Student: The target is the HPr-rel-A system PqqD family peptide chaperone from Azonexus sp.

Target sequence: MRVNERFLIHRWADGCAVFDQDSGNTHALDVASCAGFDAIRNNESASAAIEGAIRRQWPEKEGEAVAALVQSCLERLEACGLIQAGTAN

Starting binder: MEKLYKKLKRAIKRIEKVTDYKIELEYKDDGNGFDFFEVRVYTKKGPFKRRYLFYEHVINFSEERIIESILTFLNN

Folding the sequences together gives this model.
């Protein structure tokens, strides 16, 4: 087993399933959550990735409402243990 | 969450019908206001095999997607 393979991921068009080998838990994630998780793994902005996914689903949604949804998504990923608290900022 | 619960129950019944797995479903509150369903899969002999967490953000998954989510990692 490779040291850097904590997560096993299976993807669909509408979400993904992430197995966390450290906890033994599998998390079912929606599109925005998958985008945020992928971004963190690639050293990219989770906030930007989540925002992009939200804007693709709701292109006319107000920016302040989008920002609130992005924050909520980050908090859910943190609660799942899929991102660390410091990266949510 | 009742809509997600009903889909989980149906998905579990379908999996148990075609496999020898035993599957438990439990509603939990993580203390941070994020409720979820824990699905625990055991082998026929009784050892724990896998745990799945379903939060409200996947409420729009189809029953088939839920089945696929559970089955995807059981053979890994």
């Amino acid at each position: 087993m490779r040291v850097n393979e904590r997560f096993l991921i299976h993807r669909w068009a509408d979400g993904c399933a992430v197995f966390d080998q450290d906890s033994g838990n599998t998390h079912a994630l929606d599109v925005a959550s998958c985008a945020g998780f992928d971004a963190i793994r690639n050293n990219e902005s989770a906030s930007a990735a989540i925002e992009g996914a939200i804007r693709r689903q709701w292109p006319e949604k107000e920016g302040e409402a989008v920002a609130a949804l992005v924050q909520s998504c980050l908090e859910r990923l943190e609660a799942c243990g899929l991102i660390q608290a410091g990266t949510a900022n | 969450m009742e809509k997600l619960y009903k889909k989980l129950k149906r998905a579990i019944k379908r999996i148990e019908k075609v496999t020898d797995y035993k599957i438990e479903l439990e509603y939990k509150d993580d203390g941070n206001g994020f409720d979820f369903f824990e699905v625990r899969v055991y082998t026929k002999k009784g050892p724990f095999k896998r745990r799945y967490l379903f939060y409200e953000h996947v409420i729009n998954f189809s029953e088939e997607r839920i089945i696929e989510s559970i089955l995807t990692f059981l053979n890994n």

Tutor: All structures and effects here come from comparing computed models of the interface, not from measurement.

Student: In the first round, are D29N and H57D likely to make the binder stickier toward the target?

Tutor: No, likely less sticky, with no reliable pose. Binder Asp29 has no steady contact, but the loop residue His57 hydrogen-bonds to the target's Arg76 and Ala28 backbone and rests against Leu29 and Asp30. An aspartate there might be repelled by Asp30. The starting design remains the parent, the best so far.

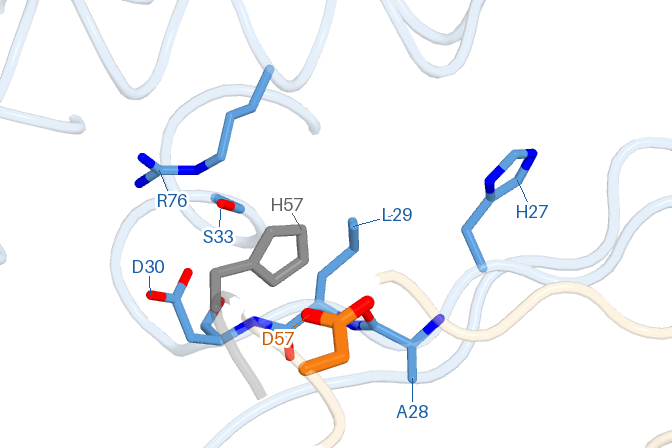
H57D overlaid on the parent's pose near target Asp30 and Arg76, with the old side chain gray, the new one orange and target residues blue. Here and below, any dashes link polar atoms that lie close in one sampled model; the description keeps to bonds found in a majority of the models.

Student: Do R51Q and F61L impair binding in the model?

Tutor: Yes, predicted binding is impaired, and the pose becomes uncertain. Arg51, on the binder's third strand, hydrogen-bonds to target Asn25 and pairs backbones with Thr26, while binder Phe61 covers target Gly15. Both replacements are smaller and may fall short of those partners.

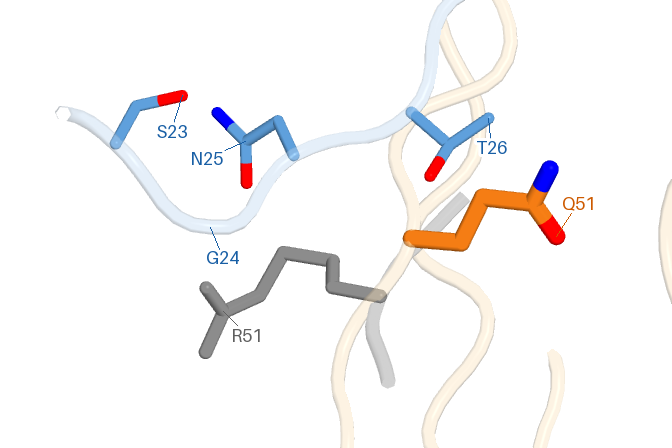
R51Q overlaid on the parent's pose beside target Asn25 and Thr26.

Student: I'd welcome your opinion on whether R50D and F73E push the predicted affinity up or down.

Tutor: Down, with no dependable placement. Binder Arg50 lies against target Phe19. Phe73, on the binder's second helix, nestles among target Leu8, Ile9, Ala17, Phe19 and Thr26. Burying a carboxylate in that largely oily patch would probably be costly, though either replacement could contribute.

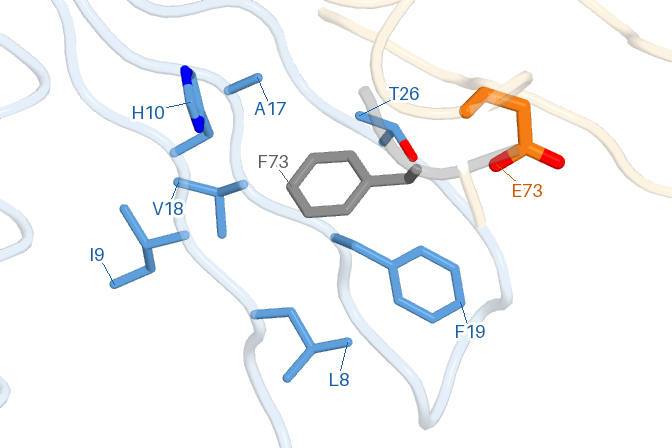
F73E overlaid on the parent's pose among target Leu8, Ala17 and Phe19.

Student: Is the R51D, H57D, R65K variant a weaker or stronger partner?

Tutor: Weaker, the model suggests, and its position is unresolved. Lysine keeps the charge that binder Arg65 uses in a salt bridge with target Asp14, but lacks arginine's flat end, which may suit target Trp12. The two aspartates also put the hydrogen bonds of binder Arg51 and His57 at risk.

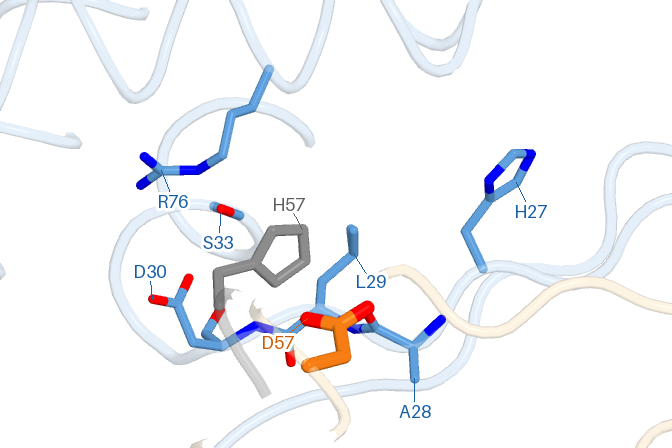
H57D overlaid on the parent's pose near target Ala28, Asp30 and Arg76.

Student: Are R51Y, Y55V and S69Y likely to make it stickier?

Tutor: No, likely less sticky, without a convincing pose. Binder Ser69 only grazes target Trp12, yet a tyrosine may be too large for that space. Valine may not reach target Cys80 as binder Tyr55 does, and the link from binder Arg51 to target Asn25 is also at stake.

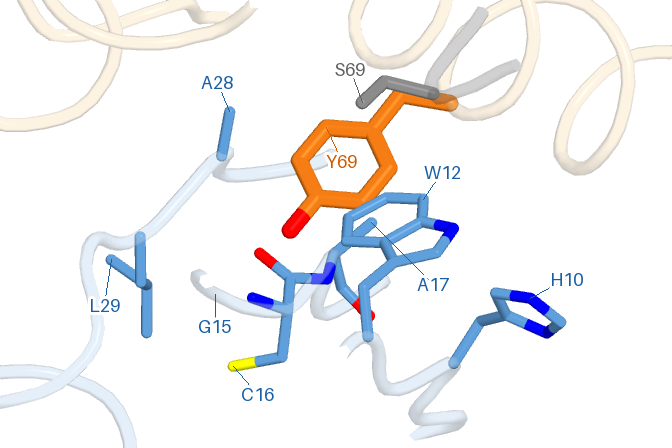
S69Y overlaid on the parent's pose near target Trp12 and Ala17.

Student: Do L53Y and N76Q impair binding?

Tutor: No, they improve predicted binding, and this becomes the parent. Like the leucine, binder Tyr53 pairs backbones with target Thr26 and Ala28 and lies against Asn25 and His27, but it adds a hydrogen bond to Asn25. Binder Gln76, one carbon longer than asparagine, newly reaches target Leu8 and Phe19, and binder Phe73 picks up target His10. Either replacement could explain the gain.

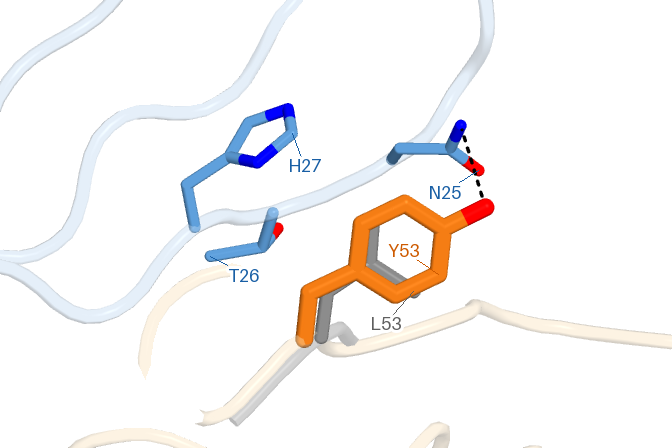
L53Y beside target Asn25, Thr26 and His27.

Student: Do Y52F and Y53H push affinity up or down?

Tutor: Far down, by prediction, leaving no trustworthy pose. Binder Tyr52 rests on target Thr26, and phenylalanine removes only its hydroxyl. Histidine at 53 is smaller than tyrosine and may cover target Asn25 and His27 less well, but the two effects cannot be separated here.

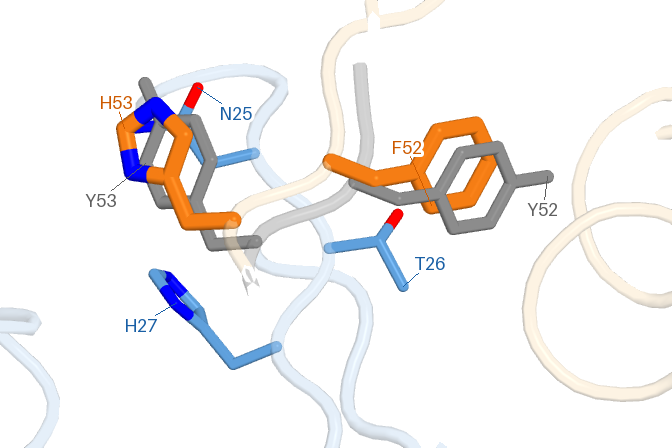
Y53H and Y52F along target Asn25, Thr26 and His27.

Student: Is the R51K, V58F, R65Q variant weaker or stronger?

Tutor: Much weaker, it appears from the model, which finds no settled pose. Binder Val58 fits against target Ala28, Leu29 and Asp30, where a phenyl ring could be crowded. Glutamine at 65 gives up the charge that pairs with target Asp14, and lysine at 51 offers fewer hydrogen-bonding options toward target Asn25.

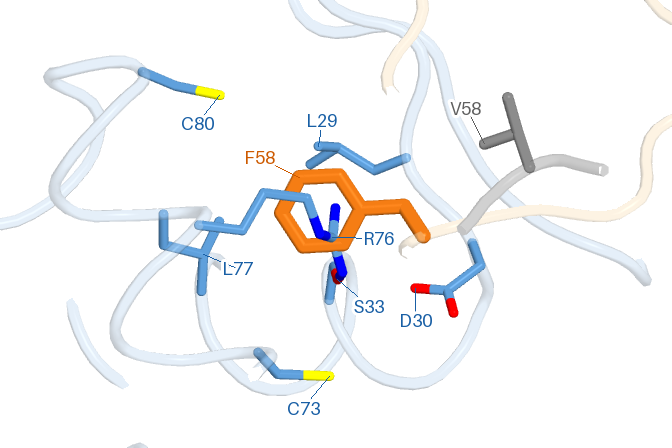
V58F overlaid on the parent's pose near target Leu29, Asp30 and Arg76.

Student: Are R50H, R51G and F73L likely to make the binder stickier?

Tutor: No, likely far less sticky, and the complex is poorly defined. Glycine may loosen the binder strand where Arg51 pairs with target Thr26. Binder Arg50 and Phe73 both touch target Phe19, and their smaller replacements could leave that ring exposed.

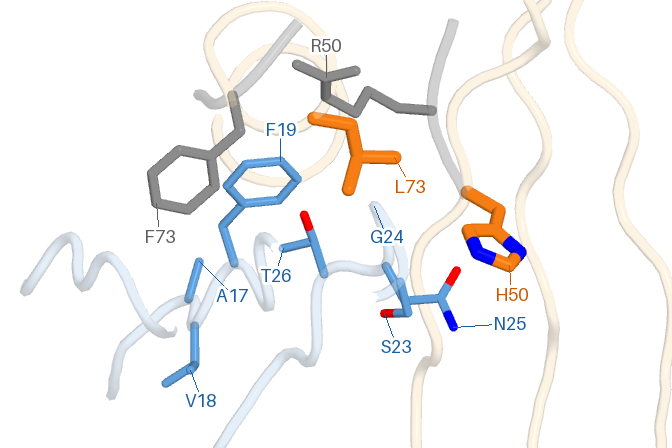
F73L and R50H overlaid on the parent's pose around target Phe19.

Student: Do Y53H and E68Q impair binding?

Tutor: Yes, predicted binding is severely impaired, with no reliable arrangement. Binder Glu68 rests on target Trp12 and hydrogen-bonds to it; glutamine keeps the shape but drops the charge. Histidine again displaces the Tyr53 ring that contacts target Asn25 and His27, and its recurrence makes it a suspect.

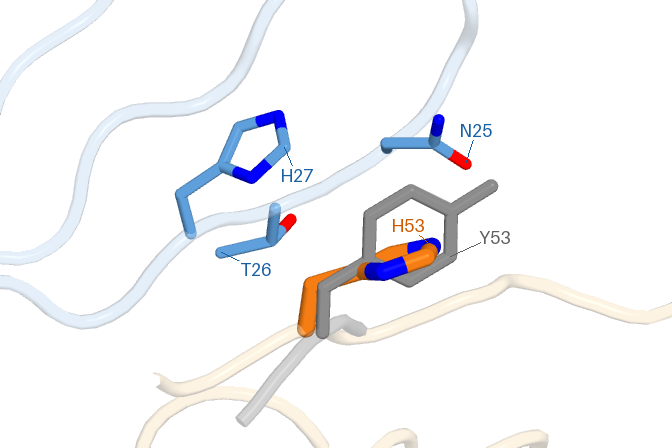
Y53H next to target Asn25 and His27.

Student: What is your opinion of R51L, Y55F and R65W: affinity up or down?

Tutor: Sharply down in the model, and no pose stands out. Tryptophan at 65 cannot form the salt bridge to target Asp14, and leucine at 51 has no polar group for target Asn25. Removing the hydroxyl of binder Tyr55, beside target Arg76 and Cys80, looks milder but is not tested alone.

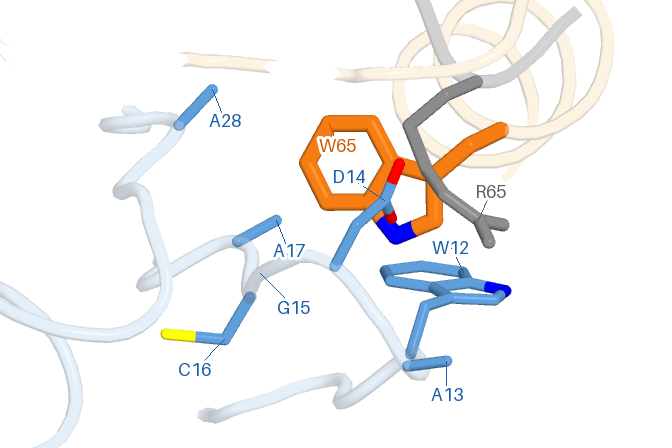
R65W near target Trp12 and Asp14.

Student: Is the R50K, Y53F, F73Y variant a weaker or stronger partner?

Tutor: Far weaker, as predicted, with the pose in doubt despite such conservative replacements. Binder position 53 loses a hydroxyl near target Asn25, position 73 gains one that may be hard to bury by target Ala17 and Phe19, and lysine at 50 may cover Phe19 less well than arginine.

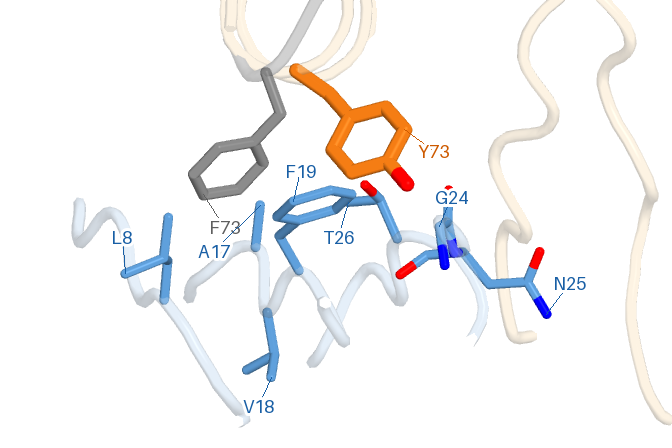
F73Y overlaid on the parent's pose among target Leu8, Ala17 and Phe19.

Student: Are Y53L and R65Q likely to make it stickier?

Tutor: No, likely much less sticky, with no clear placement. Restoring the starting leucine removes the binder's tyrosine from target Asn25 and His27, while glutamine forfeits the salt bridge to target Asp14. Leu53 held a pose in the starting design, so I suspect the lost charge contributes.

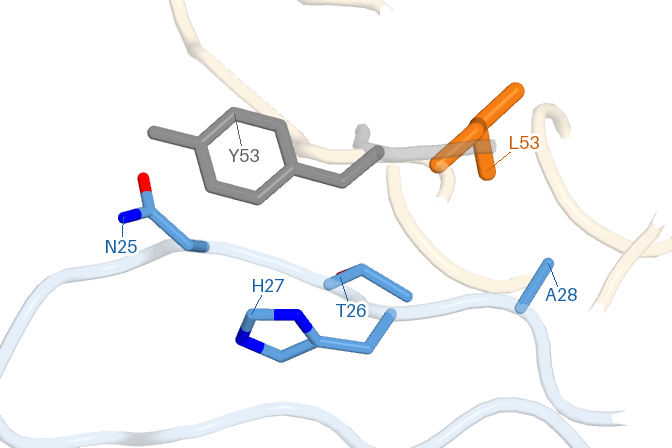
Y53L overlaid on the parent's pose beside target Asn25 and His27.

Student: Do Y52F and T72I impair binding?

Tutor: Yes, modelled binding is impaired. Binder Phe52 still touches target Thr26, and Ile72 touches target His10 as the threonine does, so neither gains a partner. Binder Arg51 loses its hydrogen bond to target Asn25, though the contacts alone give no firm explanation.

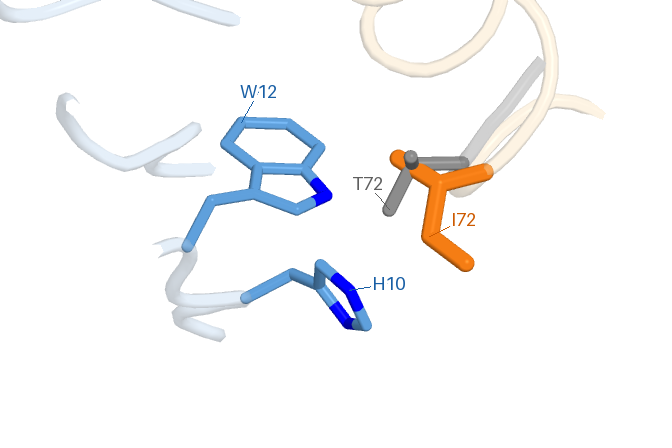
T72I near target His10 and Trp12.

Student: Do Y52F, Y55Q and E68Q push affinity up or down?

Tutor: Up, the model says, and all three enter the parent. Binder Phe52 stays on target Thr26, Gln55 keeps target Arg76 but leaves Cys80, and Gln68 rests on target Trp12 without the hydrogen bond. Binder Arg51 and Tyr53 lose their hydrogen bonds to target Asn25, and binder Phe73 loses Thr26, so the contacts do not explain the gain. Still, Y52F and E68Q are evidently tolerable here, which strengthens the earlier suspicion of Y53H.

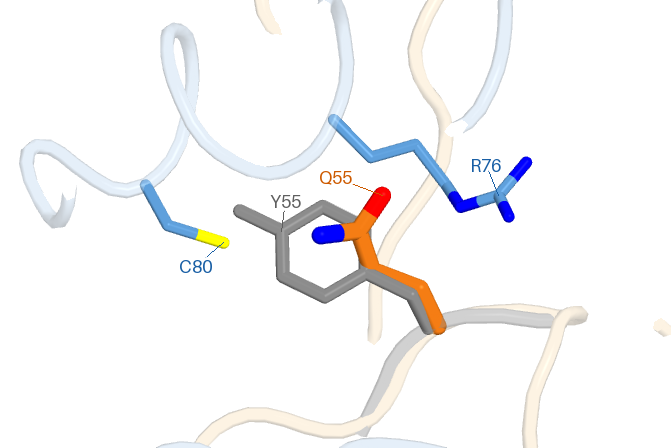
Y55Q near target Arg76 and Cys80.

Student: Is the H57S, S69V variant weaker or stronger?

Tutor: Stronger, it appears from the prediction, making it the new parent. Binder Ser57 stays against target Asp30 and Arg76 but gives up the histidine's hydrogen bonds and its contact with Leu29. Binder Val69 settles onto target Trp12 and Ala17, which serine only brushes, and binder Phe73 regains target Thr26. Valine plausibly fills a gap too tight for tyrosine, though the credit cannot be divided. Since serine is tolerated at 57, aspartate's charge may matter more than the lost bonds.

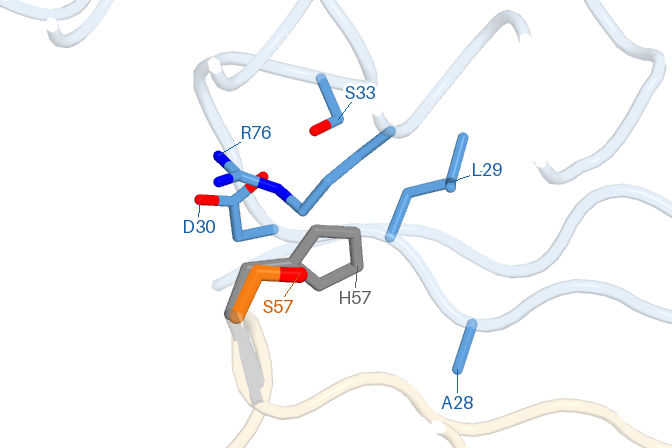
H57S near target Asp30 and Arg76.

Student: Are R51Q, F52Y and F73Y likely to make the binder stickier?

Tutor: No, likely far less sticky, with no credible pose. In this parent, binder Arg51 again hydrogen-bonds to target Asn25, which glutamine may not reach. Tyr52, by target Thr26, is present in earlier parents, so I am more suspicious of that glutamine or of the hydroxyl at 73 facing the patch around target Phe19.

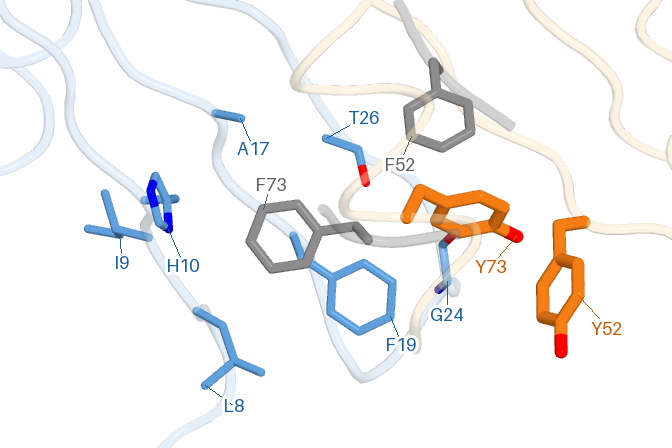
F73Y and F52Y overlaid on the parent's pose near target Phe19 and Thr26.

Student: Do E16K and Y53H impair binding?

Tutor: Yes, computed binding is impaired. Position 16, on the binder's first helix, has no steady contact either way. His53 keeps the tyrosine's partners, target Asn25 and His27, and its backbone pairing. Elsewhere in the binder, Arg50 leaves target Phe19, Gln55 leaves target Arg76, and Arg51 stops packing on target Asn25 while gaining a hydrogen bond to the Ser23 backbone. The smaller ring may let the strand shift.

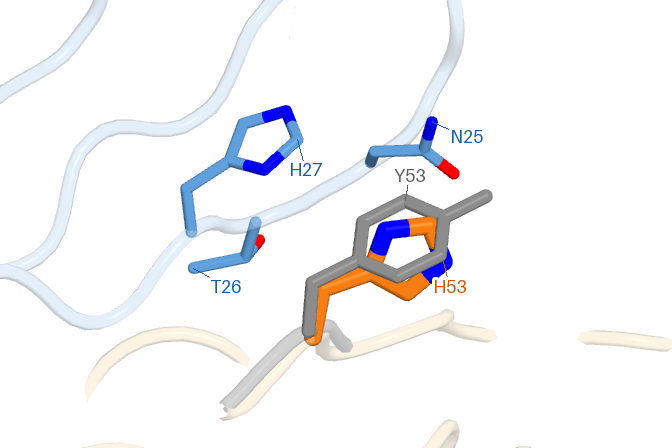
Y53H alongside target Asn25, Thr26 and His27.

Student: Do F52L, F61V and F73I push affinity up or down?

Tutor: Well down, the prediction indicates. Binder Leu52 keeps target Thr26, but Ile73 holds only Thr26, abandoning target Leu8, His10, Ala17 and Phe19. Binder Val61 loses target Gly15 and scarcely meets Asp14. Binder Val58 also leaves target Ala28 and Leu29, and binder Ser57 leaves target Arg76. A new hydrogen bond from binder Gln76 to target His10 does not compensate. The smaller side chains probably cannot fill the space the rings occupy.

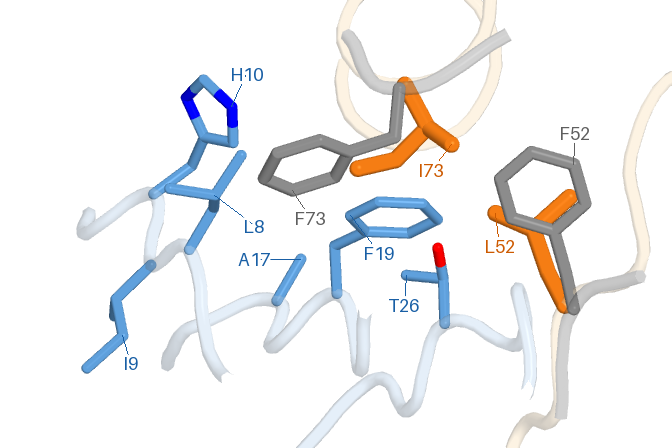
F73I and F52L near target Leu8, His10, Phe19 and Thr26.

Student: Which design is best overall?

Tutor: The parent carrying Y52F, L53Y, Y55Q, H57S, E68Q, S69V and N76Q. It is predicted to bind far better than the start, with a confidently modelled interface.

Final binder: MEKLYKKLKRAIKRIEKVTDYKIELEYKDDGNGFDFFEVRVYTKKGPFKRRFYFQESVINFSEERIIQVILTFLNQ

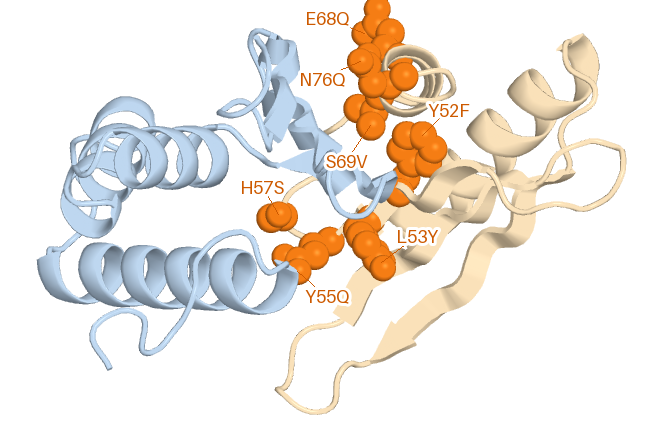
The whole final complex, with the target pale blue, the binder pale orange and the side chains that differ from the start as orange spheres.

Student: What does this target want from a binder?

Tutor: The predictions favor a strand that pairs with the backbone of target Thr26 and Ala28, with arginine at binder position 51 toward Asn25, an aromatic ring at 52, and tyrosine at 53 over Asn25 and His27. They favor binder Phe73 in the patch around target Leu8, Ala17 and Phe19, with binder Arg50 and Gln76 at its rim.

Around target Trp12, the best model uses a compact hydrophobic valine at binder position 69, glutamine at 68 and Arg65 bridging to target Asp14, with binder Phe61 over target Gly15. Near target Asp30 and Arg76, neutral polar residues at binder positions 55 and 57 and a small valine at 58 suffice.

The predictions argue against acids at binder positions 50, 51, 57 and 73, bulky rings at 58 and 69, histidine at 53, and replacing Arg51, Phe61, Arg65 or Phe73. Every round combines replacements, so each of these preferences is an inference.